# Fitting a nanobody to a YbjN domain

The target is a YbjN domain-containing protein from Nevskiaceae: MTATELLNSLSPDDVAEALRKAGYRASLGDTPSGPQIQSAAQGLGFFVAFGNELPSEVGRYADFSFHCWIAIEGSLPAGLIEGWNEGKRFARLFRRNQLLVLTMDVLVAGGVAPGNLQAQIEIWDRVIQDFLHHLKRPVSNSASSNASHGAPEAAPASAASA

The starting binder is a nanobody of 118 residues: EVQLQESGGGLVQAGGSLRLSCAASGSISNIESMGWYRQAPGKQREVVAVITSFGAEIYVDSVKGRFTISRDNAKNTVYLQMNSLKPEDTAVYYCNVDYKDPDRPSEWGKGTLVTVSS

In silico complex, binder last:
Amino acid sequence: MTATELLNSLSPDDVAEALRKAGYRASLGDTPSGPQIQSAAQGLGFFVAFGNELPSEVGRYADFSFHCWIAIEGSLPAGLIEGWNEGKRFARLFRRNQLLVLTMDVLVAGGVAPGNLQAQIEIWDRVIQDFLHHLKRPVSNSASSNASHGAPEAAPASAASA
Amino acid sequence: EVQLQESGGGLVQAGGSLRLSCAASGSISNIESMGWYRQAPGKQREVVAVITSFGAEIYVDSVKGRFTISRDNAKNTVYLQMNSLKPEDTAVYYCNVDYKDPDRPSEWGKGTLVTVSS
């Protein structure tokens, strides 16, 4: 029986190589705020930022995060963010001013099997696919076929019933 | 506390260039991102470009390939190089700072007017 080698930390090169093996472009750069990797999935730009650097090993990290930041043009449909966070796992969605931010954290501290990194990349690809679908949901169509949209749920019906 | 000083706005003909600057002073170690927003007459303020603490650059589609955001960390200054300007770029441009602490309100500059004549 062959023991599985565990990954307790990652370098930016490790993540860039894993992205390339998964079929993504990976442009690794150094910034004053730390290393980052720029990439794209399904026509949507994303980047990888690195989190906690190991105190005894410069350039090795216990965690990193995927980020997709999108400029909002016009108004954001009501309930878009809440609907994502209620209905989706793995990645959180929030607004900063006129930016829509999707992020997914990956932790390897404590040890993971080498295949875990590929699995995380596959999850992120699915997250991006779901996110693109979520952004394209028609507001008027969701109202036309759903009984929950036939009554104003947040309306001041409680104030009217008083 | 952070103070934002904008400069570089003005009047320019279509096809021209301008470079906006925004110097931030104060405690900048808590900054998540710096960026530029614009507001044209009668419109809501819109994002133009943002540079994150991780160095990622985010642009609205209408300015991609024409505008470049950059940051000089030694001077705590963010720049917006605006090339191939169009009359549609006419607006007041505001510098913005967002903090890592979500309970801390973001900071806004007073704005600098950019007018692009046709």

The site spans several target strands and their loops. On the target, F47, W69, A71 and L99 offer a hydrophobic surface, bordered by the polar S33, Q36 and Q38 and by R96 and N97. The nanobody meets it with all three binding loops (CDRs) and part of its framework. Residues are numbered sequentially along each chain, without an antibody numbering scheme.

Every structure and binding effect here is a computational prediction, not a measurement.

## CDR2 and the base of CDR3

According to the structural model, Y59W weakens binding relative to the starting design. Y59 in CDR2 only grazes target A71, and tryptophan adds just a brush with target S158. The binder shifts, bringing its S33, I58 and D98 against target W69, A71 and R96, respectively. Meanwhile, binder E32 loses its packing with target R96, and binder S53 loses its backbone hydrogen bond to target S33. The larger ring may disturb more than it contributes.

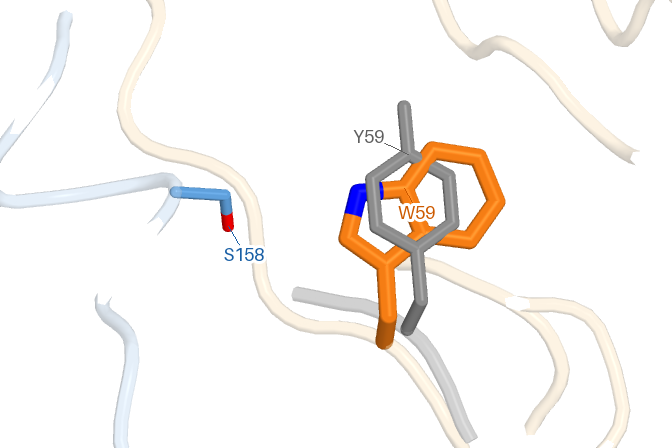
Y59W near target S158, with the old binder laid onto the new pose, the old side chain gray, the new one orange and the target blue. Throughout, dashed lines are the polar contacts of just the one model drawn; the text counts only contacts that most of the models share.

The variant with A56P, I58V and D98E is predicted to bind more loosely than the running best, still the starting design. Where A56 meets only target F47, proline also reaches Q38, G45 and F46. Valine extends the contact with target W69 to I70 and A71. Glutamate turns faint contacts with target R96 and N97 into a salt bridge and a hydrogen bond. The pose shifts and binder S53 again loses its hydrogen bond, but these mostly richer contacts do not explain the loss.

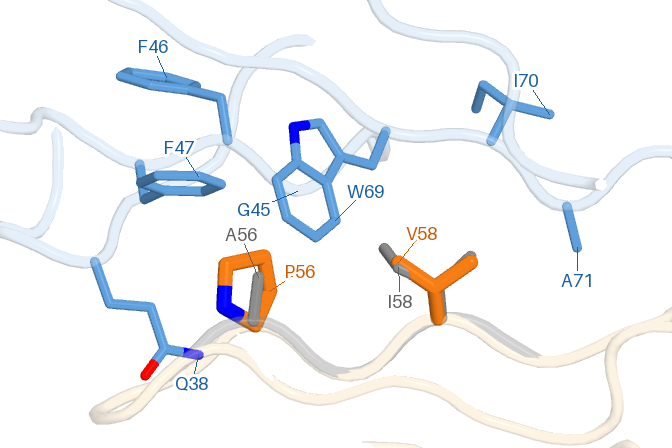
A56P and I58V beside target F47, W69 and A71, with the old binder laid onto the new pose.

Modeling suggests that with N96W the binder loses much of its affinity. N96, at the base of CDR3, lightly touches target N97. With tryptophan there, the model cannot place the binder reliably, perhaps because the position has no room for so large a ring.

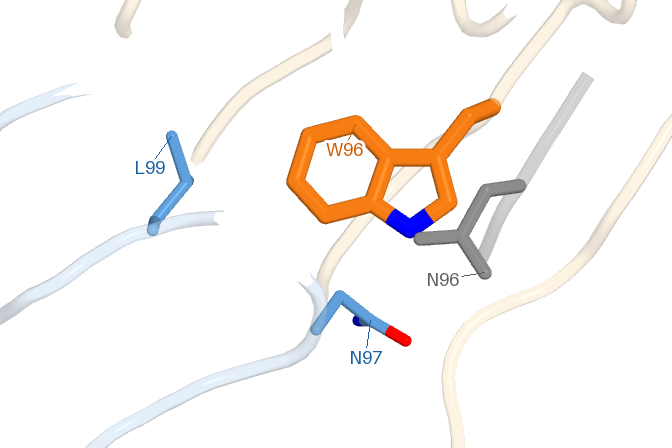
N96W near target N97 and L99.

## The strand around target F47

The computed call for E32L, F54H and A56F together is a gain, and this variant becomes the running best. In CDR1, leucine keeps glutamate's contacts with target W69 and R96. In CDR2, F54 lay against target F47 and A49, whereas histidine meets target S33, Q36 and A49 and hydrogen bonds to the S33 backbone. F56 spreads beyond alanine's contact with target F47 to Q38, G45, F46 and A160.

The pose shifts too, settling binder T52 on target F47 and binder I58 on target A71. A polar ring plausibly suits the polar rim, and a flat, nonpolar one can lie close over target G45, which has no side chain. Still, no single change can claim the credit.

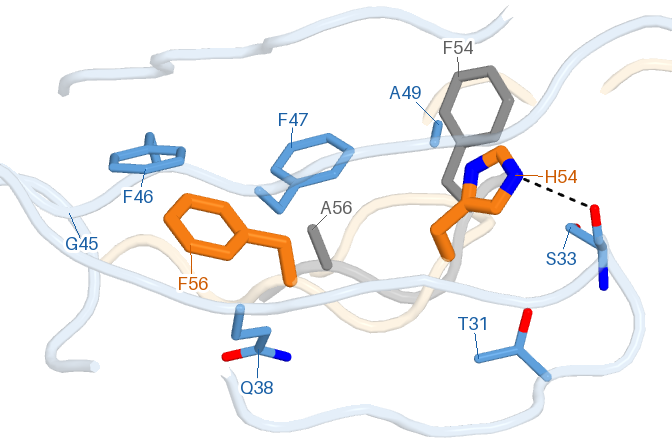
F54H and A56F with target S33, Q38, G45, F46, F47 and A49.

According to the model, combining F56K, Y59F and Y99A sharply reduces binding. No dependable pose emerges, so only the old contacts offer clues. Lysine puts a charge where binder F56 covered target G45 to F47, a plausible cost. Binder Y59 was peripheral, and binder Y99 held target R96 through a backbone hydrogen bond that its ring may have helped position.

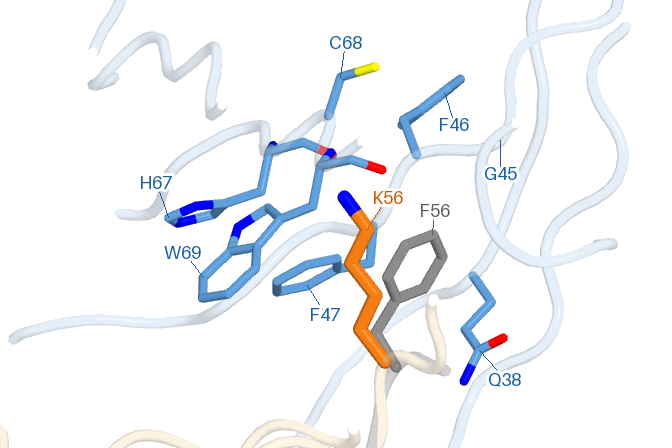
F56K near target G45, F46, F47 and W69, with the variant laid onto the earlier design's pose.

## CDR3 and target R96

With S33R, Y59P and D98E, the binder is expected to be far looser than the running best, and its placement is uncertain. Binder S33 rested on target W69, while D98 had come to form a salt bridge with target R96 and a hydrogen bond with N97. Arginine may crowd the hydrophobic surface, glutamate may misalign the charge pair, and proline may distort the strand at binder position 59.

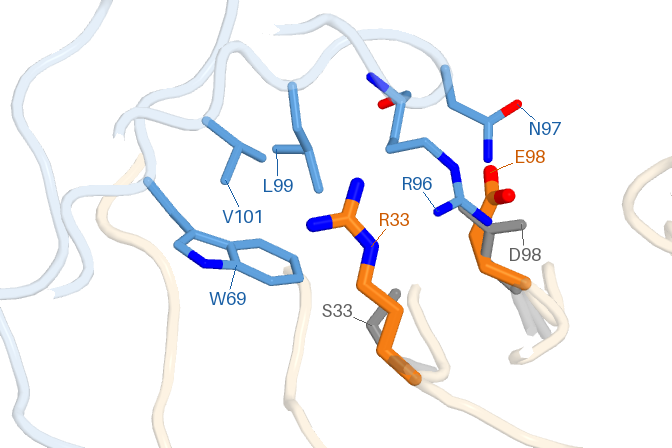
D98E and S33R near target W69, R96, N97 and L99, with the variant laid onto the earlier design's pose.

Modeling suggests that K100E gains affinity, and the change is carried forward. Both lysine and glutamate at this CDR3 position only skim target R96, so direct contacts do not explain the gain. Electrostatics might, since an acid near an arginine can replace repulsion with attraction without forming a salt bridge.

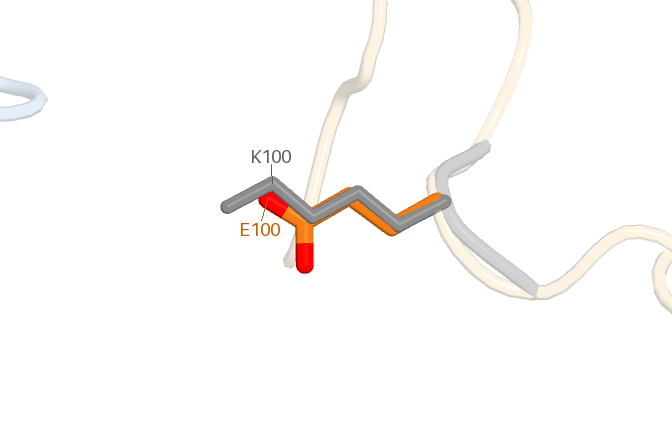
K100E, with no target residue close enough to be drawn.

The predicted result of F56M, D98N and P102V is a large loss. Methionine stays on target G45 to F47 but gives up Q38. Neutral asparagine keeps the hydrogen bond to target N97 and forfeits the R96 salt bridge, while binder position 102 remains marginal. Binder H54 and D61 also lose hydrogen bonds to target S33 and E73, and binder I58 leaves target I70. Both the missing charge and the missing ring could matter.

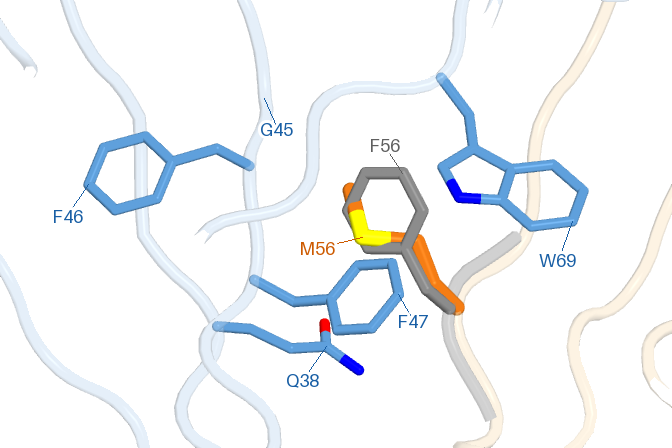
F56M beside target Q38, G45, F46, F47 and W69.

## The hydrophobic surface around target W69

According to the structural model, S33Y with I58V improves binding, giving a new running best. Tyrosine keeps serine's contact with target W69 and reaches L99. Valine retains isoleucine's contacts with target W69, I70 and A71 and also meets L99, although binder T52 slips off target F47. Enlarging one side chain while trimming the other may fit this surface more closely.

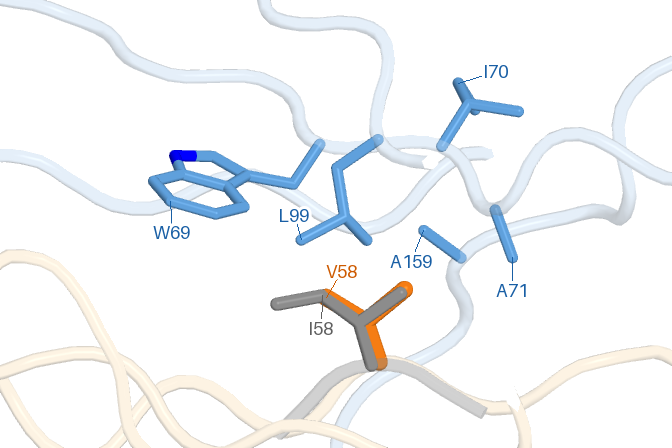
I58V against target W69, I70, A71 and L99.

The combination of L32I, F56Y and Y59I is predicted to bind far more loosely than the running best. Binder I32 preserves the contacts with target W69 and R96, and position 59 stays at the fringe. Y56 keeps most of phenylalanine's contacts and adds a hydrogen bond to the target G45 backbone. At target S33, binder H54 loses its hydrogen bond while S53 gains one. These modest differences leave the size of the loss unexplained.

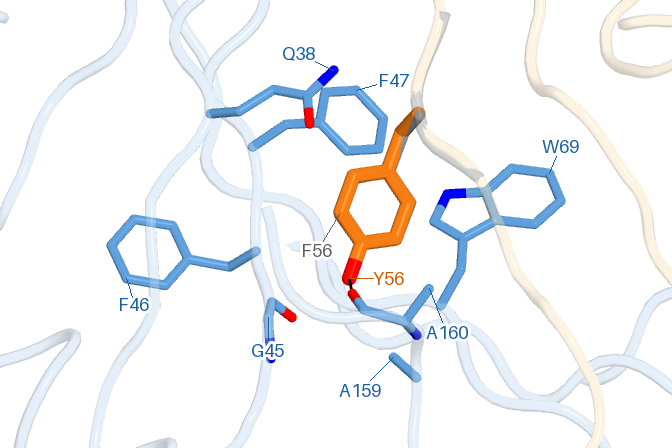
F56Y with target Q38, G45, F46, F47 and W69.

Modeling suggests that F56M with N96T costs affinity. Methionine covers target G45 to F47 but misses W69 and A159, which phenylalanine reached. Threonine drops the faint contact with target N97, and binder D61 loses its backbone hydrogen bond to target E73. A flexible chain may be a poor substitute for the ring, though F56M is never tested alone.

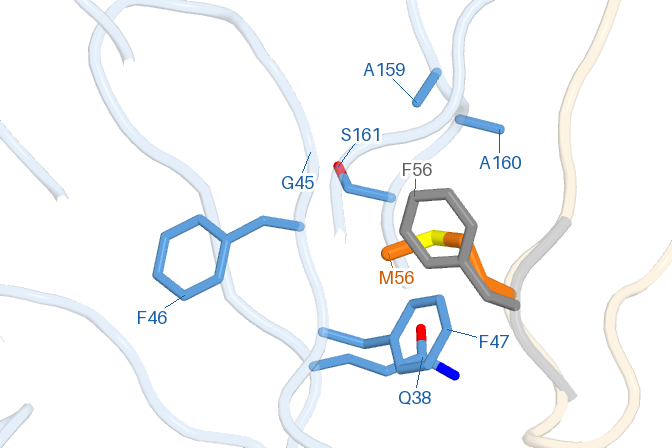
F56M near target G45, F46, F47 and A159.

The computed call for V50W, T52L and F56Y is a heavy loss, with no reliable pose. Binder V50 sat against target L99, T52 against target W69, and F56 across the target F47 patch. All the replacements are larger, so overfilling an already snug interface is a reasonable guess.

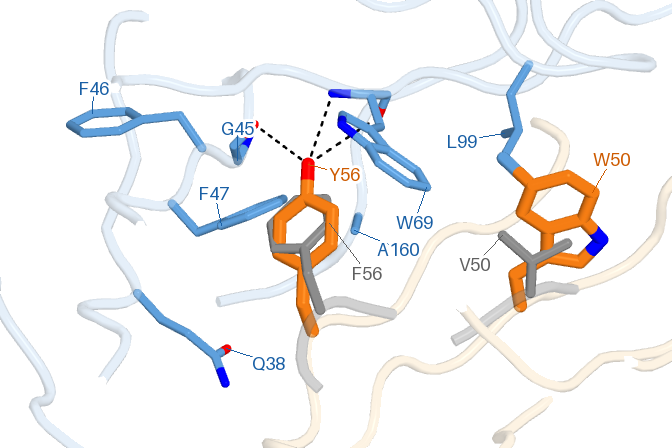
F56Y and V50W near target F47, W69 and L99.

## The edges of CDR2

According to the model, E57M leaves binding about the same, and the running best keeps E57. Glutamate only brushes target S161, and methionine finds no lasting partner, which suggests that neither contributes much.

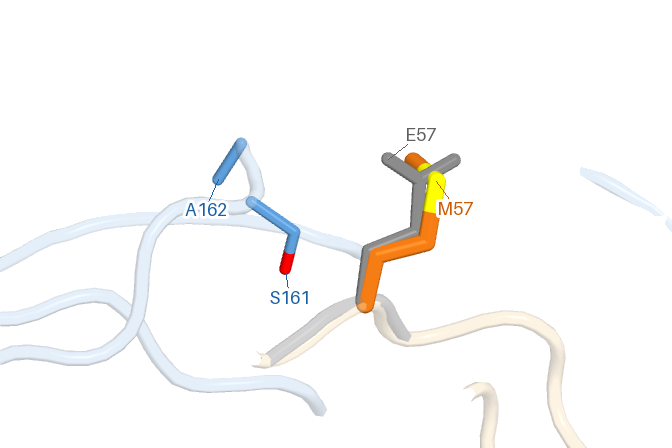
E57M near target S161 and A162.

E57W with S106P is expected to bind more loosely than the running best. Tryptophan exchanges a glancing contact with target S161 for one with Q38, and proline in CDR3 loses serine's light touch on target N97. Such weak contacts explain little, though proline could restrict the loop's shape.

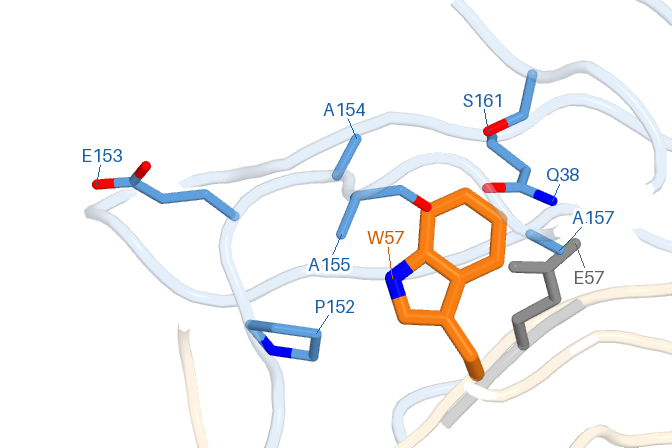
E57W near target Q38, A157 and S161.

Modeling suggests that H54Q lowers affinity. Glutamine keeps contact with target S33 and Q36, reaches T31, and forms hydrogen bonds with Q36 and Q38. It gives up histidine's bond to the target S33 backbone and its packing against F47 and A49. This isolated change suggests that bridging the loop and the hydrophobic surface is worth more than the new polar contacts.

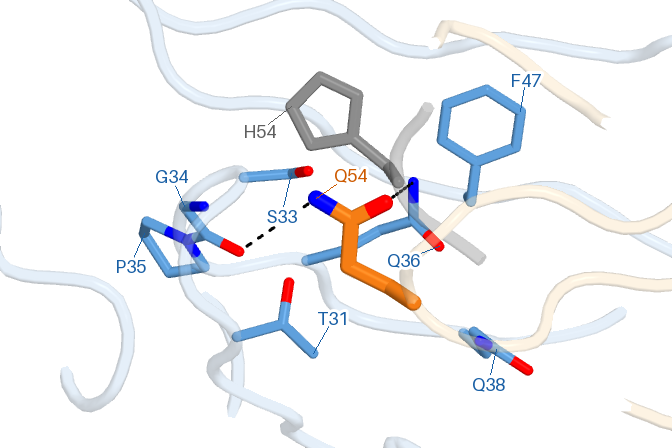
H54Q among target T31, S33, Q36, Q38 and F47.

## CDR1 and its neighboring loops

The predicted result of Y33F, V58I and P102N is a loss. Phenylalanine meets target W69 and L99 as tyrosine did, isoleucine lacks valine's contact with target L99, and binder position 102 still only grazes target R96. New hydrogen bonds from framework Y37 and R45 to target N97 and Q98 do not compensate. The cost may lie in the fit at position 58 or the missing hydroxyl, but the variant cannot separate the changes.

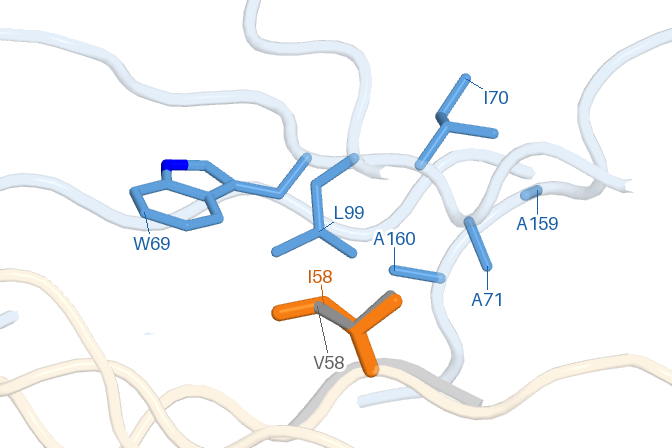
V58I beside target W69, I70, A71 and L99.

According to the structural model, L32Q with N96D weakens binding. Glutamine stays on target W69 but loses leucine's contact with R96. Aspartate loses the slight contact with target N97, which gains a hydrogen bond from binder S106. Leucine may be the better partner for the nonpolar stem of the target arginine.

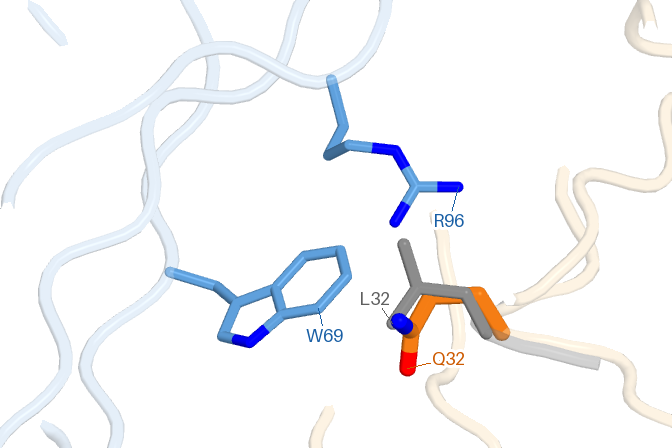
L32Q beside target W69 and R96.

With H54I and D98E, the binder is predicted to be far looser than the running best. Isoleucine cannot make histidine's side-chain hydrogen bond, and it leaves target S33, F47 and A49 for G29, D30 and T31, keeping Q36. Glutamate loses aspartate's salt bridge to target R96. Backbone hydrogen bonds from binder S53, G55 and D61 disappear as well, suggesting that several anchors loosen together.

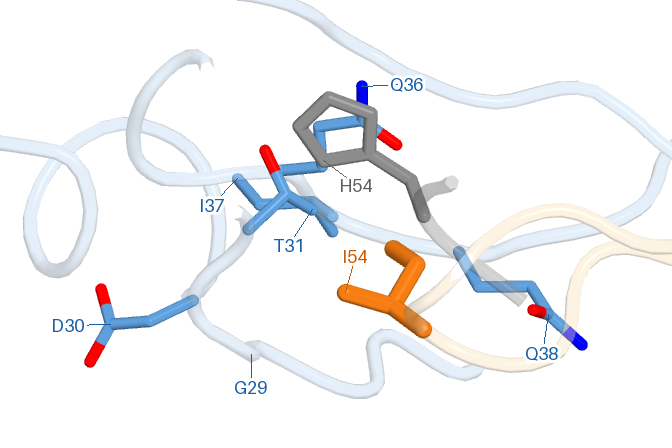
H54I near target G29, D30, T31 and Q36, with the old binder laid onto the new pose.

## The whole interface

The best design carries E32L, S33Y, F54H, A56F, I58V and K100E. It is predicted to bind far better than the start, and its interface is modelled with confidence.

Its sequence is: EVQLQESGGGLVQAGGSLRLSCAASGSISNILYMGWYRQAPGKQREVVAVITSHGFEVYVDSVKGRFTISRDNAKNTVYLQMNSLKPEDTAVYYCNVDYEDPDRPSEWGKGTLVTVSS

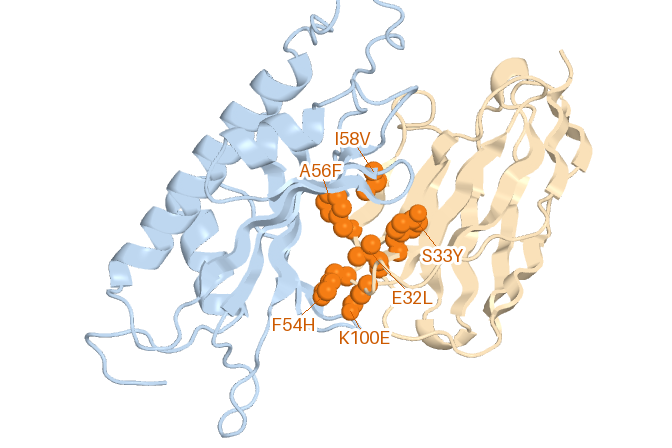
The final complex, with the target pale blue, the binder pale orange and side chains that differ from the start as orange spheres.

The predictions favor a closely fitted cover for target F47, W69 and L99. On the binder, that means phenylalanine at 56, tyrosine at 33, leucine at 32 and compact side chains at 50, 52 and 58, although these preferences come from grouped changes. Framework Y37, V47, V60 and D61 extend the interface over target A71, E73, N97 and Q98.

At the polar borders, single changes support histidine at binder position 54, bonded to the target S33 backbone, and glutamate over lysine at position 100, near target R96. The models also favor keeping binder D98 for its salt bridge to that arginine, as every variant replacing it fares worse, always alongside other changes.

The predictions argue against tryptophan at binder positions 59 and 96 and, less directly, against replacing F56, enlarging positions 50 and 52, or introducing prolines. They favor preserving the hydrophobic fit and its polar anchors over simply adding contacts.